Researcher: The target is the plant ultraviolet-B receptor UVR8, with this sequence: MFLFIGGGELYVWGTNENGCLGIGSTDVAHSPERVEGPFLRHSVSEVSCGWKHTAAISGGNVYTWGWGGSHGTFSVEGHSSGGQLGQGSDVDYIEPTIVNFHRHMKALQLSCGFNHTGAILEYS

The starting minibinder is: MERGRRVIVFFFPDRPPVIRASSDLESARRVLELARENDLDEPEVLEASSPEFEEEIPPADLLR

Structure prediction before any mutation:
Amino acid sequence: MFLFIGGGELYVWGTNENGCLGIGSTDVAHSPERVEGPFLRHSVSEVSCGWKHTAAISGGNVYTWGWGGSHGTFSVEGHSSGGQLGQGSDVDYIEPTIVNFHRHMKALQLSCGFNHTGAILEYS
Amino acid sequence: MERGRRVIVFFFPDRPPVIRASSDLESARRVLELARENDLDEPEVLEASSPEFEEEIPPADLLR
Repeated sequence: MFLFIGGGELYVWGTNENGCLGIGSTDVAHSPERVEGPFLRHSVSEVSCGWKHTAAISGGNVYTWGWGGSHGTFSVEGHSSGGQLGQGSDVDYIEPTIVNFHRHMKALQLSCGFNHTGAILEYS
Repeated sequence: MERGRRVIVFFFPDRPPVIRASSDLESARRVLELARENDLDEPEVLEASSPEFEEEIPPADLLR
């Protein structure tokens, strides 16, 4: 997949496995498409992607989408306590989805590895 | 004015999130870079490469 930030707008194209482009589908994008949703109102300051997932900072918040990490692997109870999207499960998301914290957090930096999402945040 | 508390968070496909307090932004940035460069999927590798971390924060204390 390919990513470009211009003027605080996020554009994506290429492969879209598990919805990693965040455009509301799993279809390949043959030309740049703007990622909408929360990014219509708030500029994207940083984006990073792994193999099949994407994370972005917008308005100090972390958004994740794409592959949630399901391999058919699961916890003892059949529930995942994690997932590389930080959404509390291994469910896929085809649109930017906020990562929820108990407090107001300010995201400072992102970095996605092949199969992980890393972030630096600050709260007061 | 209270000082902000800084944390590093990692989300993995097959295990719980890891949250650590960070005393220094530059060290936190270095850890993010090492984790990405090494495709870190193992918490123990993170521990070995992050001597400046203070304490682990249980995910339930910060994540909903």

Modeller: The structures and outcomes discussed here are all computed predictions, unverified by experiment.

Researcher: Characterise the outcome of changing the binder's phenylalanine 11 to tyrosine and phenylalanine 12 to threonine.

Modeller: Predicted binding is greatly impaired. Phe11, on the binder's first strand, rests against target Gln84, Gly86, Val99 and Thr117, while Phe12, in the following loop, lies against target His116. The variant has no reliable placement. An added hydroxyl may crowd the first site, or threonine may cover the second poorly. The starting design stays the baseline.

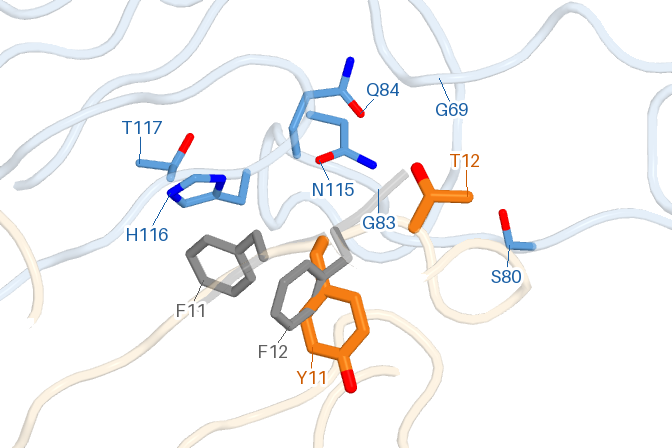
Phenylalanine 11 to tyrosine and phenylalanine 12 to threonine near target Gln84, His116 and Thr117, with old side chains gray, new ones orange and target residues blue. In every panel, a dashed line is a polar contact in that particular model; the description keeps to bonds found in a majority of the models.

Researcher: Is the binder worse than the baseline after aspartate 39 to tryptophan and arginine 64 to alanine?

Modeller: No, it is predicted to bind about the same. Loop residue 39 still touches target Phe114 but loses its hydrogen bond to that backbone. At the binder's tail, Ala64 keeps the backbone bond to target Asn100 while giving up Phe101 and His102. New contacts near the binder's N-terminus may compensate. Neither change is kept.

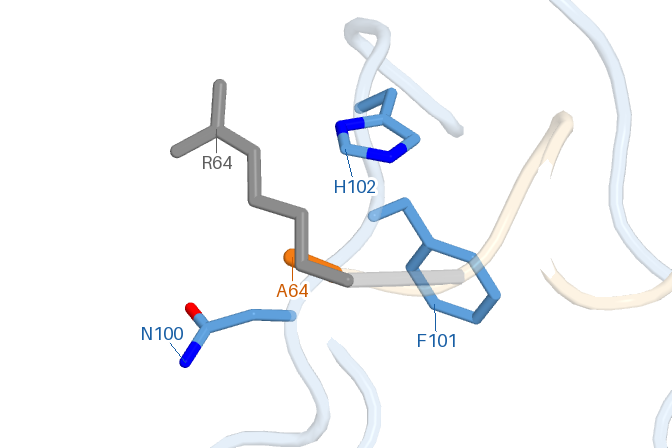
Arginine 64 to alanine beside target Asn100, Phe101 and His102.

Researcher: How do proline 16 to tyrosine and leucine 32 to isoleucine alter recognition of the target?

Modeller: Predicted recognition worsens sharply, so the baseline stands. Leu32, on the binder's helix, spans target Gln109 to Ser111 and Gly118 to Ile120, whereas Ile32 makes no lasting contact. Branching nearer the backbone may fit that surface badly. Loop residue Pro16 only grazes the target and Tyr16 finds no partner, but losing proline could also disturb the loop.

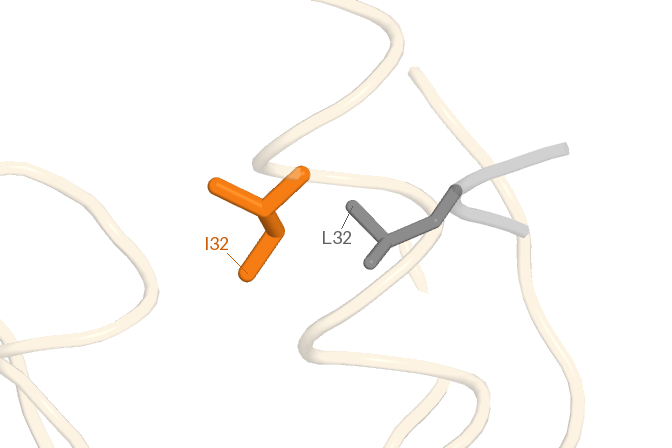
Leucine 32 to isoleucine, with the old binder overlaid on the new pose and no target residue close enough to draw.

Researcher: Do leucine 40 to phenylalanine and leucine 62 to isoleucine reduce affinity?

Modeller: Yes, computed affinity falls steeply. Loop residue 40 trades a backbone hydrogen bond to target His116 for ring contacts with Cys112, Gly113, His116 and Gly118. In the tail, Ile62 keeps target Met105 and gains Phe101, but leaves Arg103 and Tyr123. Binder Val7 also loses its pairing with target Leu121, suggesting that the new local contacts come at the strand's expense. Both changes are dropped.

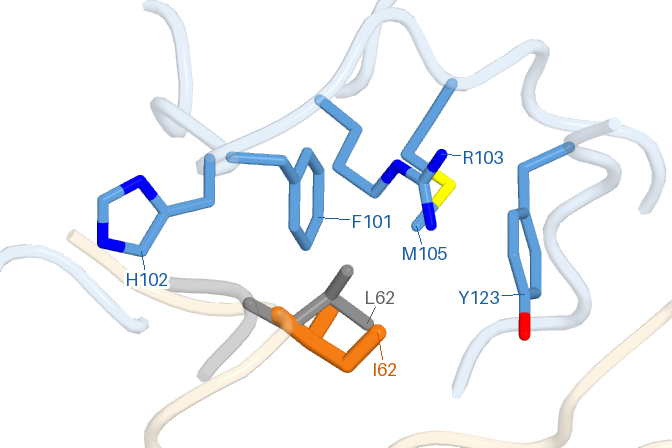
Leucine 62 to isoleucine among target Phe101, Arg103, Met105 and Tyr123.

Researcher: Does binding get worse or better with glutamate 2 to proline and alanine 60 to serine?

Modeller: Better, the prediction says, and this becomes the baseline. The changed residues explain little: Pro2 only brushes target Tyr123, and Ser60 brushes target His102, to which Ala60's backbone makes a hydrogen bond. Binder Met1 and Gly4 now engage target Tyr123, and binder Arg3 reaches Ser124. A better seated N-terminus may help, though the Arg3 and Gly4 contacts also appear in unsuccessful variants.

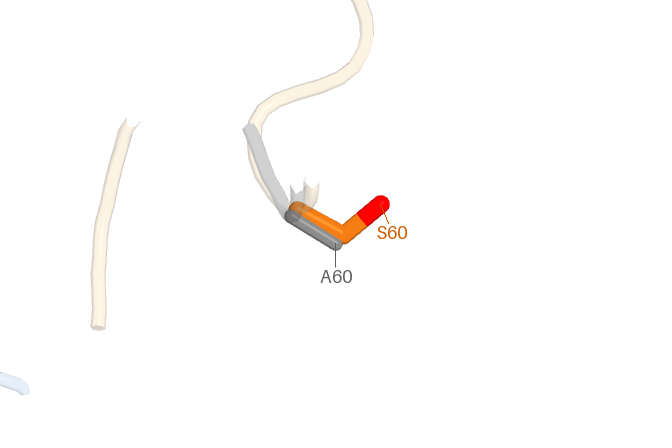
Alanine 60 to serine, with no target residue close enough to draw.

Researcher: Are proline 16 to histidine and alanine 28 to methionine likely to strengthen binding?

Modeller: No, the predicted effect is neutral. His16 adds a contact with target Ser81, and Met28, on the helix, meets target Ile120 just as alanine does. There seems to be room for a longer side chain there, but the pair brings no clear gain and is left behind.

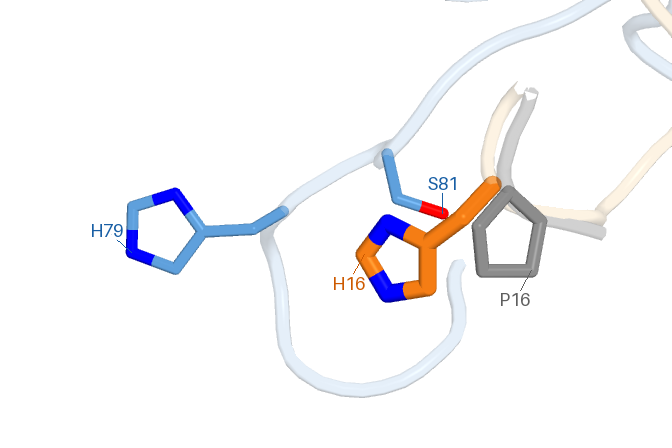
Proline 16 to histidine near target His79 and Ser81.

Researcher: What is the outcome of valine 7 to glutamate and proline 13 to glycine?

Modeller: Modelled binding is severely impaired, with no dependable pose, so the baseline holds. Binder Val7 pairs its backbone with target Leu121 and rests against Leu121 and Tyr123, a greasy setting that probably disfavours a charge. Binder Pro13 sits against target Gln84 and Asn115, where glycine would remove the ring and loosen the loop. Either could be responsible.

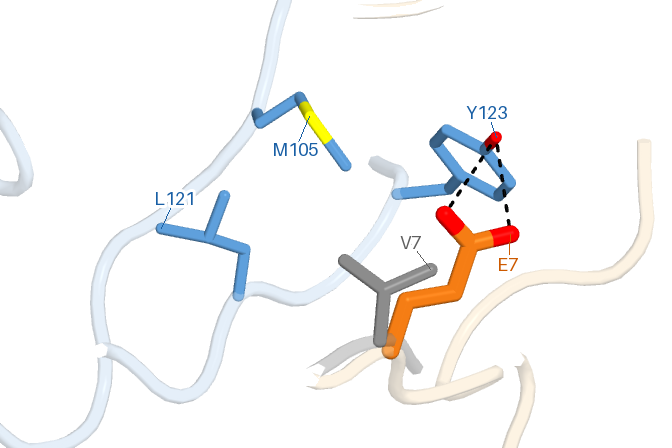
Valine 7 to glutamate beside target Met105, Leu121 and Tyr123.

Researcher: Is it a worse binder after phenylalanine 11 to serine and phenylalanine 12 to leucine?

Modeller: Yes, it is predicted to bind far worse, and the variant is discarded. It cannot be placed reliably. Serine would leave most of Phe11's site by target Gly86, Val99 and Thr117 empty, and leucine lacks the flat face Phe12 offers target His116. The rings look important, although changing both hides their separate roles.

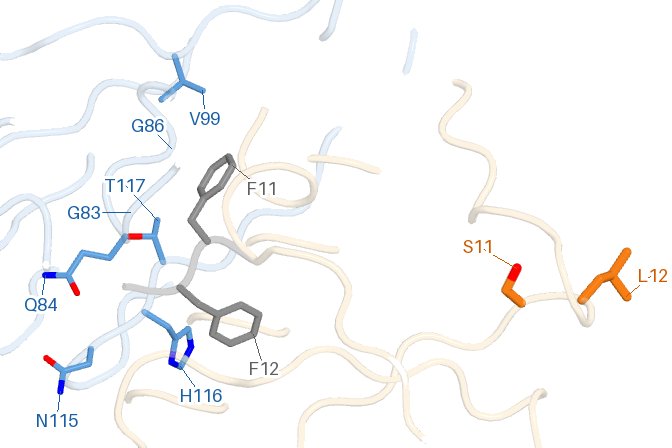
Phenylalanine 11 to serine and phenylalanine 12 to leucine, overlaid on the earlier pose near target Gln84, Val99, His116 and Thr117.

Researcher: How is recognition affected by leucine 32 to glutamate and aspartate 39 to tyrosine?

Modeller: It worsens in the prediction, leaving the baseline in place. Glu32 merely skims target Gln109, abandoning leucine's broad contact, and Tyr39 loses target Phe114. Binder Leu25 and Arg29 also let go of target Ile120 and Gln109, respectively. A carboxylate probably makes a poor substitute for a hydrophobic helix anchor, though the loop change may contribute.

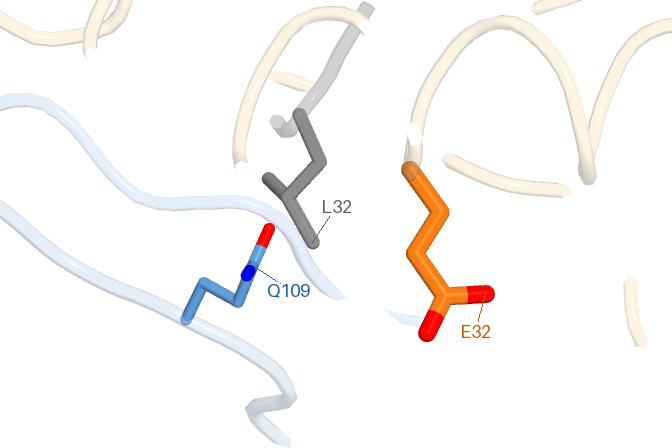
Leucine 32 to glutamate near target Gln109, with the old binder overlaid on the new pose.

Researcher: Does affinity drop with proline 2 to glutamate and aspartate 24 to serine?

Modeller: No, predicted affinity seems steady. Residue 2 grazes target Tyr123 either way, and loop residue 24 has no persistent target contact in either form. Since this restores the original glutamate, proline seems inessential to the earlier gain. The baseline is retained, with Pro2.

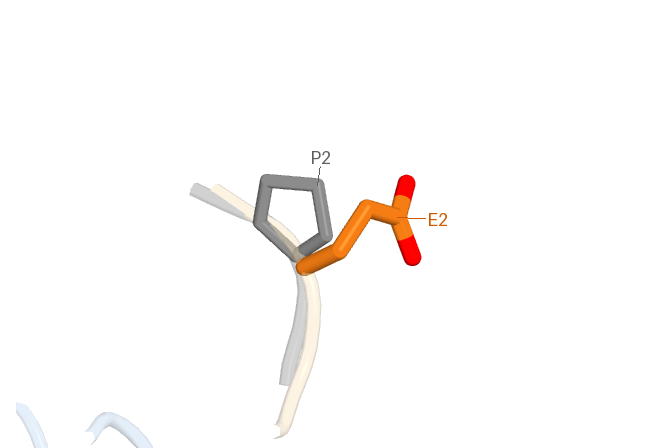
Proline 2 to glutamate, with no target residue within drawing range.

Researcher: Which way does binding go with proline 13 to leucine and leucine 25 to alanine?

Modeller: It most likely gets much worse, as the model finds no convincing pose. The changes remove the binder's proline from beside target Gln84 and Asn115 and shorten a helix side chain that touches target Ile120. Both variants lacking Pro13 fare badly, so its rigidity may matter, but each carries a second change. This pair is set aside.

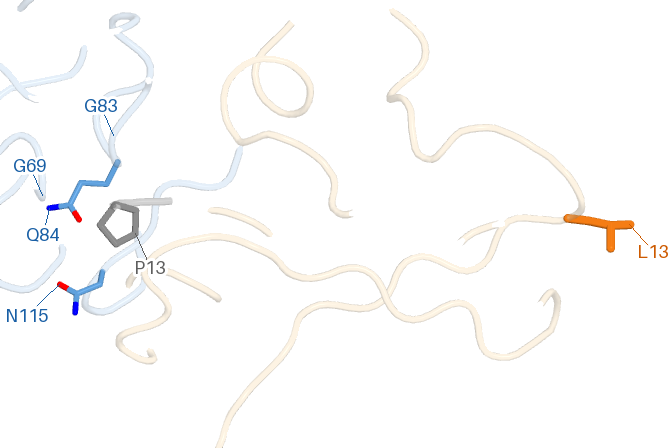
Proline 13 to leucine, overlaid on the earlier pose near target Gly83, Gln84 and Asn115.

Researcher: Should phenylalanine 11 to methionine and leucine 62 to lysine strengthen binding?

Modeller: No, they are predicted to weaken it, and neither is kept. Met11 preserves most of the ring's contacts and the backbone bond to target Thr117, but misses Val99. Lys62 leaves the patch of target Phe101, Arg103, Met105 and Tyr123, and the binder's tail loosens from target His102. Lysine's charge plausibly suits neither the hydrophobic residues nor the arginine.

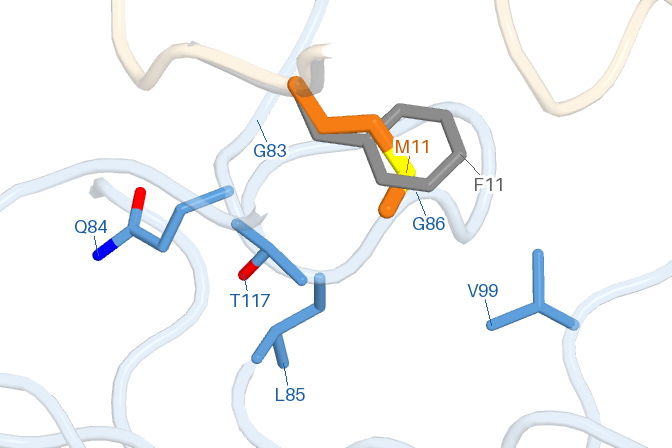
Phenylalanine 11 to methionine among target Gln84, Gly86, Val99 and Thr117.

Researcher: Describe the outcome of valine 9 to alanine and arginine 36 to leucine.

Modeller: Predicted binding is impaired, so the baseline stays. On the binder's strand, Ala9 keeps the backbone bond to target Ala119 but no longer reaches Leu121, and binder Phe11 loses target Val99. Helix residue 36 only skirts the target around Cys112, before and after. The contacts point towards lost strand packing, without isolating it.

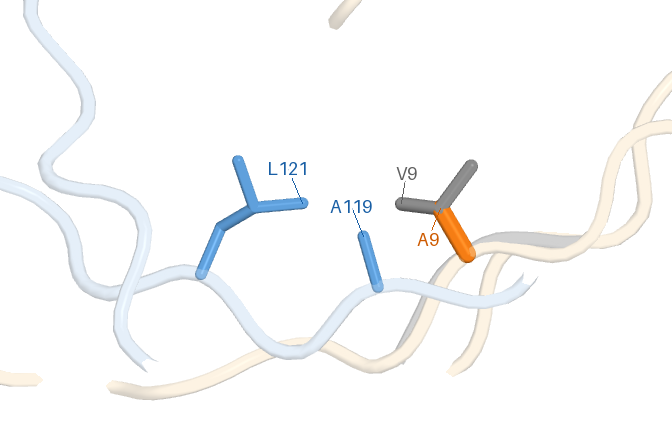
Valine 9 to alanine beside target Ala119 and Leu121.

Researcher: Is the binder worse than the baseline after alanine 28 to leucine and arginine 64 to glutamine?

Modeller: No, it is predicted to bind better, and both changes enter the baseline. Leu28 offers target Ile120 more hydrophobic surface, although binder Leu25 loses that contact. Gln64 still touches target Asn100 and His102, and restores a backbone bond to Asn100 that the previous baseline lacks. Either may help, but bulk alone is a doubtful explanation, since the Met28 variant shows no gain.

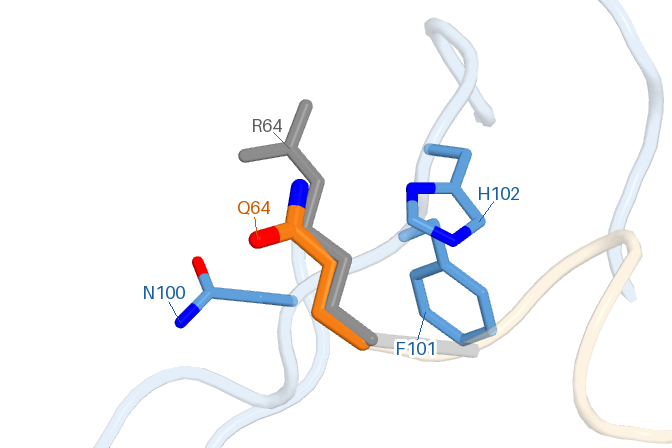
Arginine 64 to glutamine beside target Asn100, Phe101 and His102.

Researcher: What do arginine 3 to proline and aspartate 14 to glycine do to recognition?

Modeller: Predicted recognition is essentially unchanged. Pro3 still touches target Ser124 but loses arginine's hydrogen bond. Where Asp14 brushes target His71 and Thr73, Gly14 makes a backbone bond to Gly82, while binder Phe12 loses its bond to target Gly83. These exchanges may cancel, and the baseline remains.

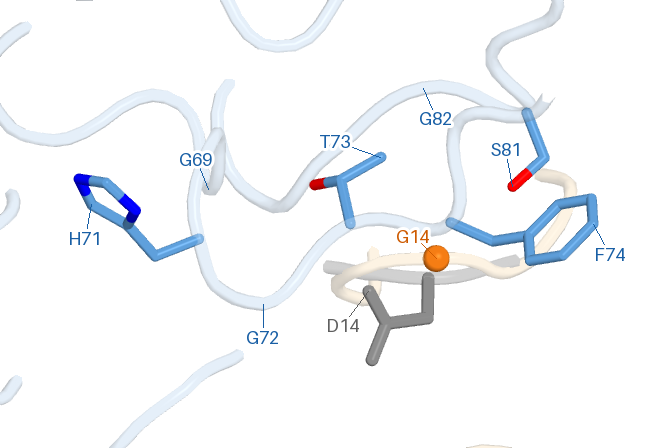
Aspartate 14 to glycine near target His71, Thr73 and Gly82.

Researcher: Do phenylalanine 10 to serine and leucine 28 to valine lower affinity?

Modeller: Yes, expected affinity drops greatly, so neither is adopted. Phe10, on the binder's strand, covers target His116 and Gly118, whereas Ser10 hardly reaches the surface. Glycine has no side chain, leaving space that a ring can fill. Val28 still meets target Ile120, making the lost ring the likelier cause.

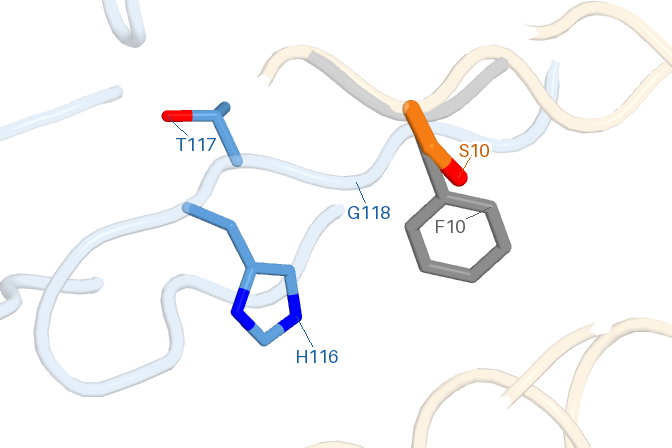
Phenylalanine 10 to serine beside target His116, Thr117 and Gly118.

Researcher: Is binding worse or better with phenylalanine 10 to leucine and arginine 29 to serine?

Modeller: Much worse, according to the prediction. Leu10 makes only glancing contact with target Thr117 and Gly118, as serine does, so hydrophobicity alone seems insufficient there. On the helix, Ser29 still hydrogen-bonds to target Gln109 but loses arginine's packing against Gln109 and Ile120, which may add to the cost. The baseline is unchanged.

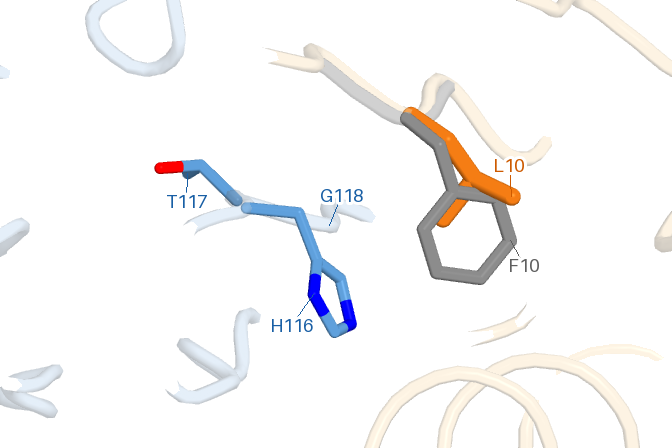
Phenylalanine 10 to leucine beside target His116, Thr117 and Gly118.

Researcher: Which design is best overall?

Modeller: The one carrying glutamate 2 to proline, alanine 28 to leucine, alanine 60 to serine and arginine 64 to glutamine. It is predicted to bind far better than the start, with a confidently modelled interface.

Its sequence is: MPRGRRVIVFFFPDRPPVIRASSDLESLRRVLELARENDLDEPEVLEASSPEFEEEIPPSDLLQ

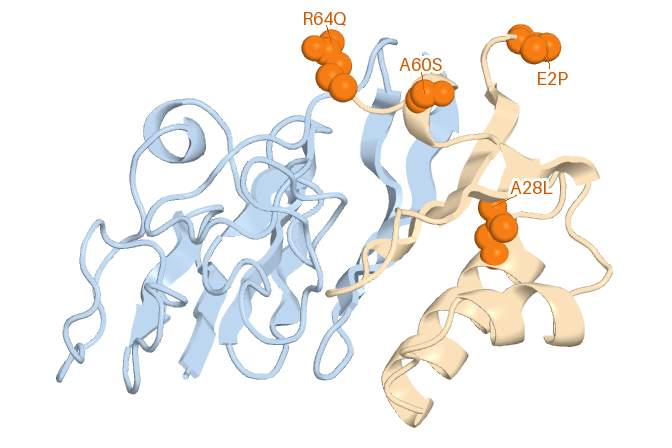
The final complex, with the target pale blue, the binder pale orange and side chains that differ from the start as orange spheres.

Researcher: What does this target want from a binder?

Modeller: The predictions favour a binder strand paired along target Thr117 to Tyr123, with hydrophobic Val7 and Val9 against target Leu121. They favour phenylalanines at binder positions 10, 11 and 12, covering target Gly118, Val99 and His116, followed by Pro13 against target Asn115.

On the binder's helix, they favour Leu28 and Leu32 over target Ile120, with Arg29 reaching target Gln109. In its tail, they favour Leu62 against target Phe101, Met105 and Tyr123, and backbone bonds to target Asn100 and His102, with Ser60 and Gln64 in the best design. Binder positions 2, 3, 14 and 24 appear tolerant.

Because changes come in pairs, individual assignments remain inferences. Still, the predictions argue against charges at binder positions 7, 32 and 62, shrinking Val9, replacing the three rings or Pro13, and assuming that isoleucine can stand in for leucine.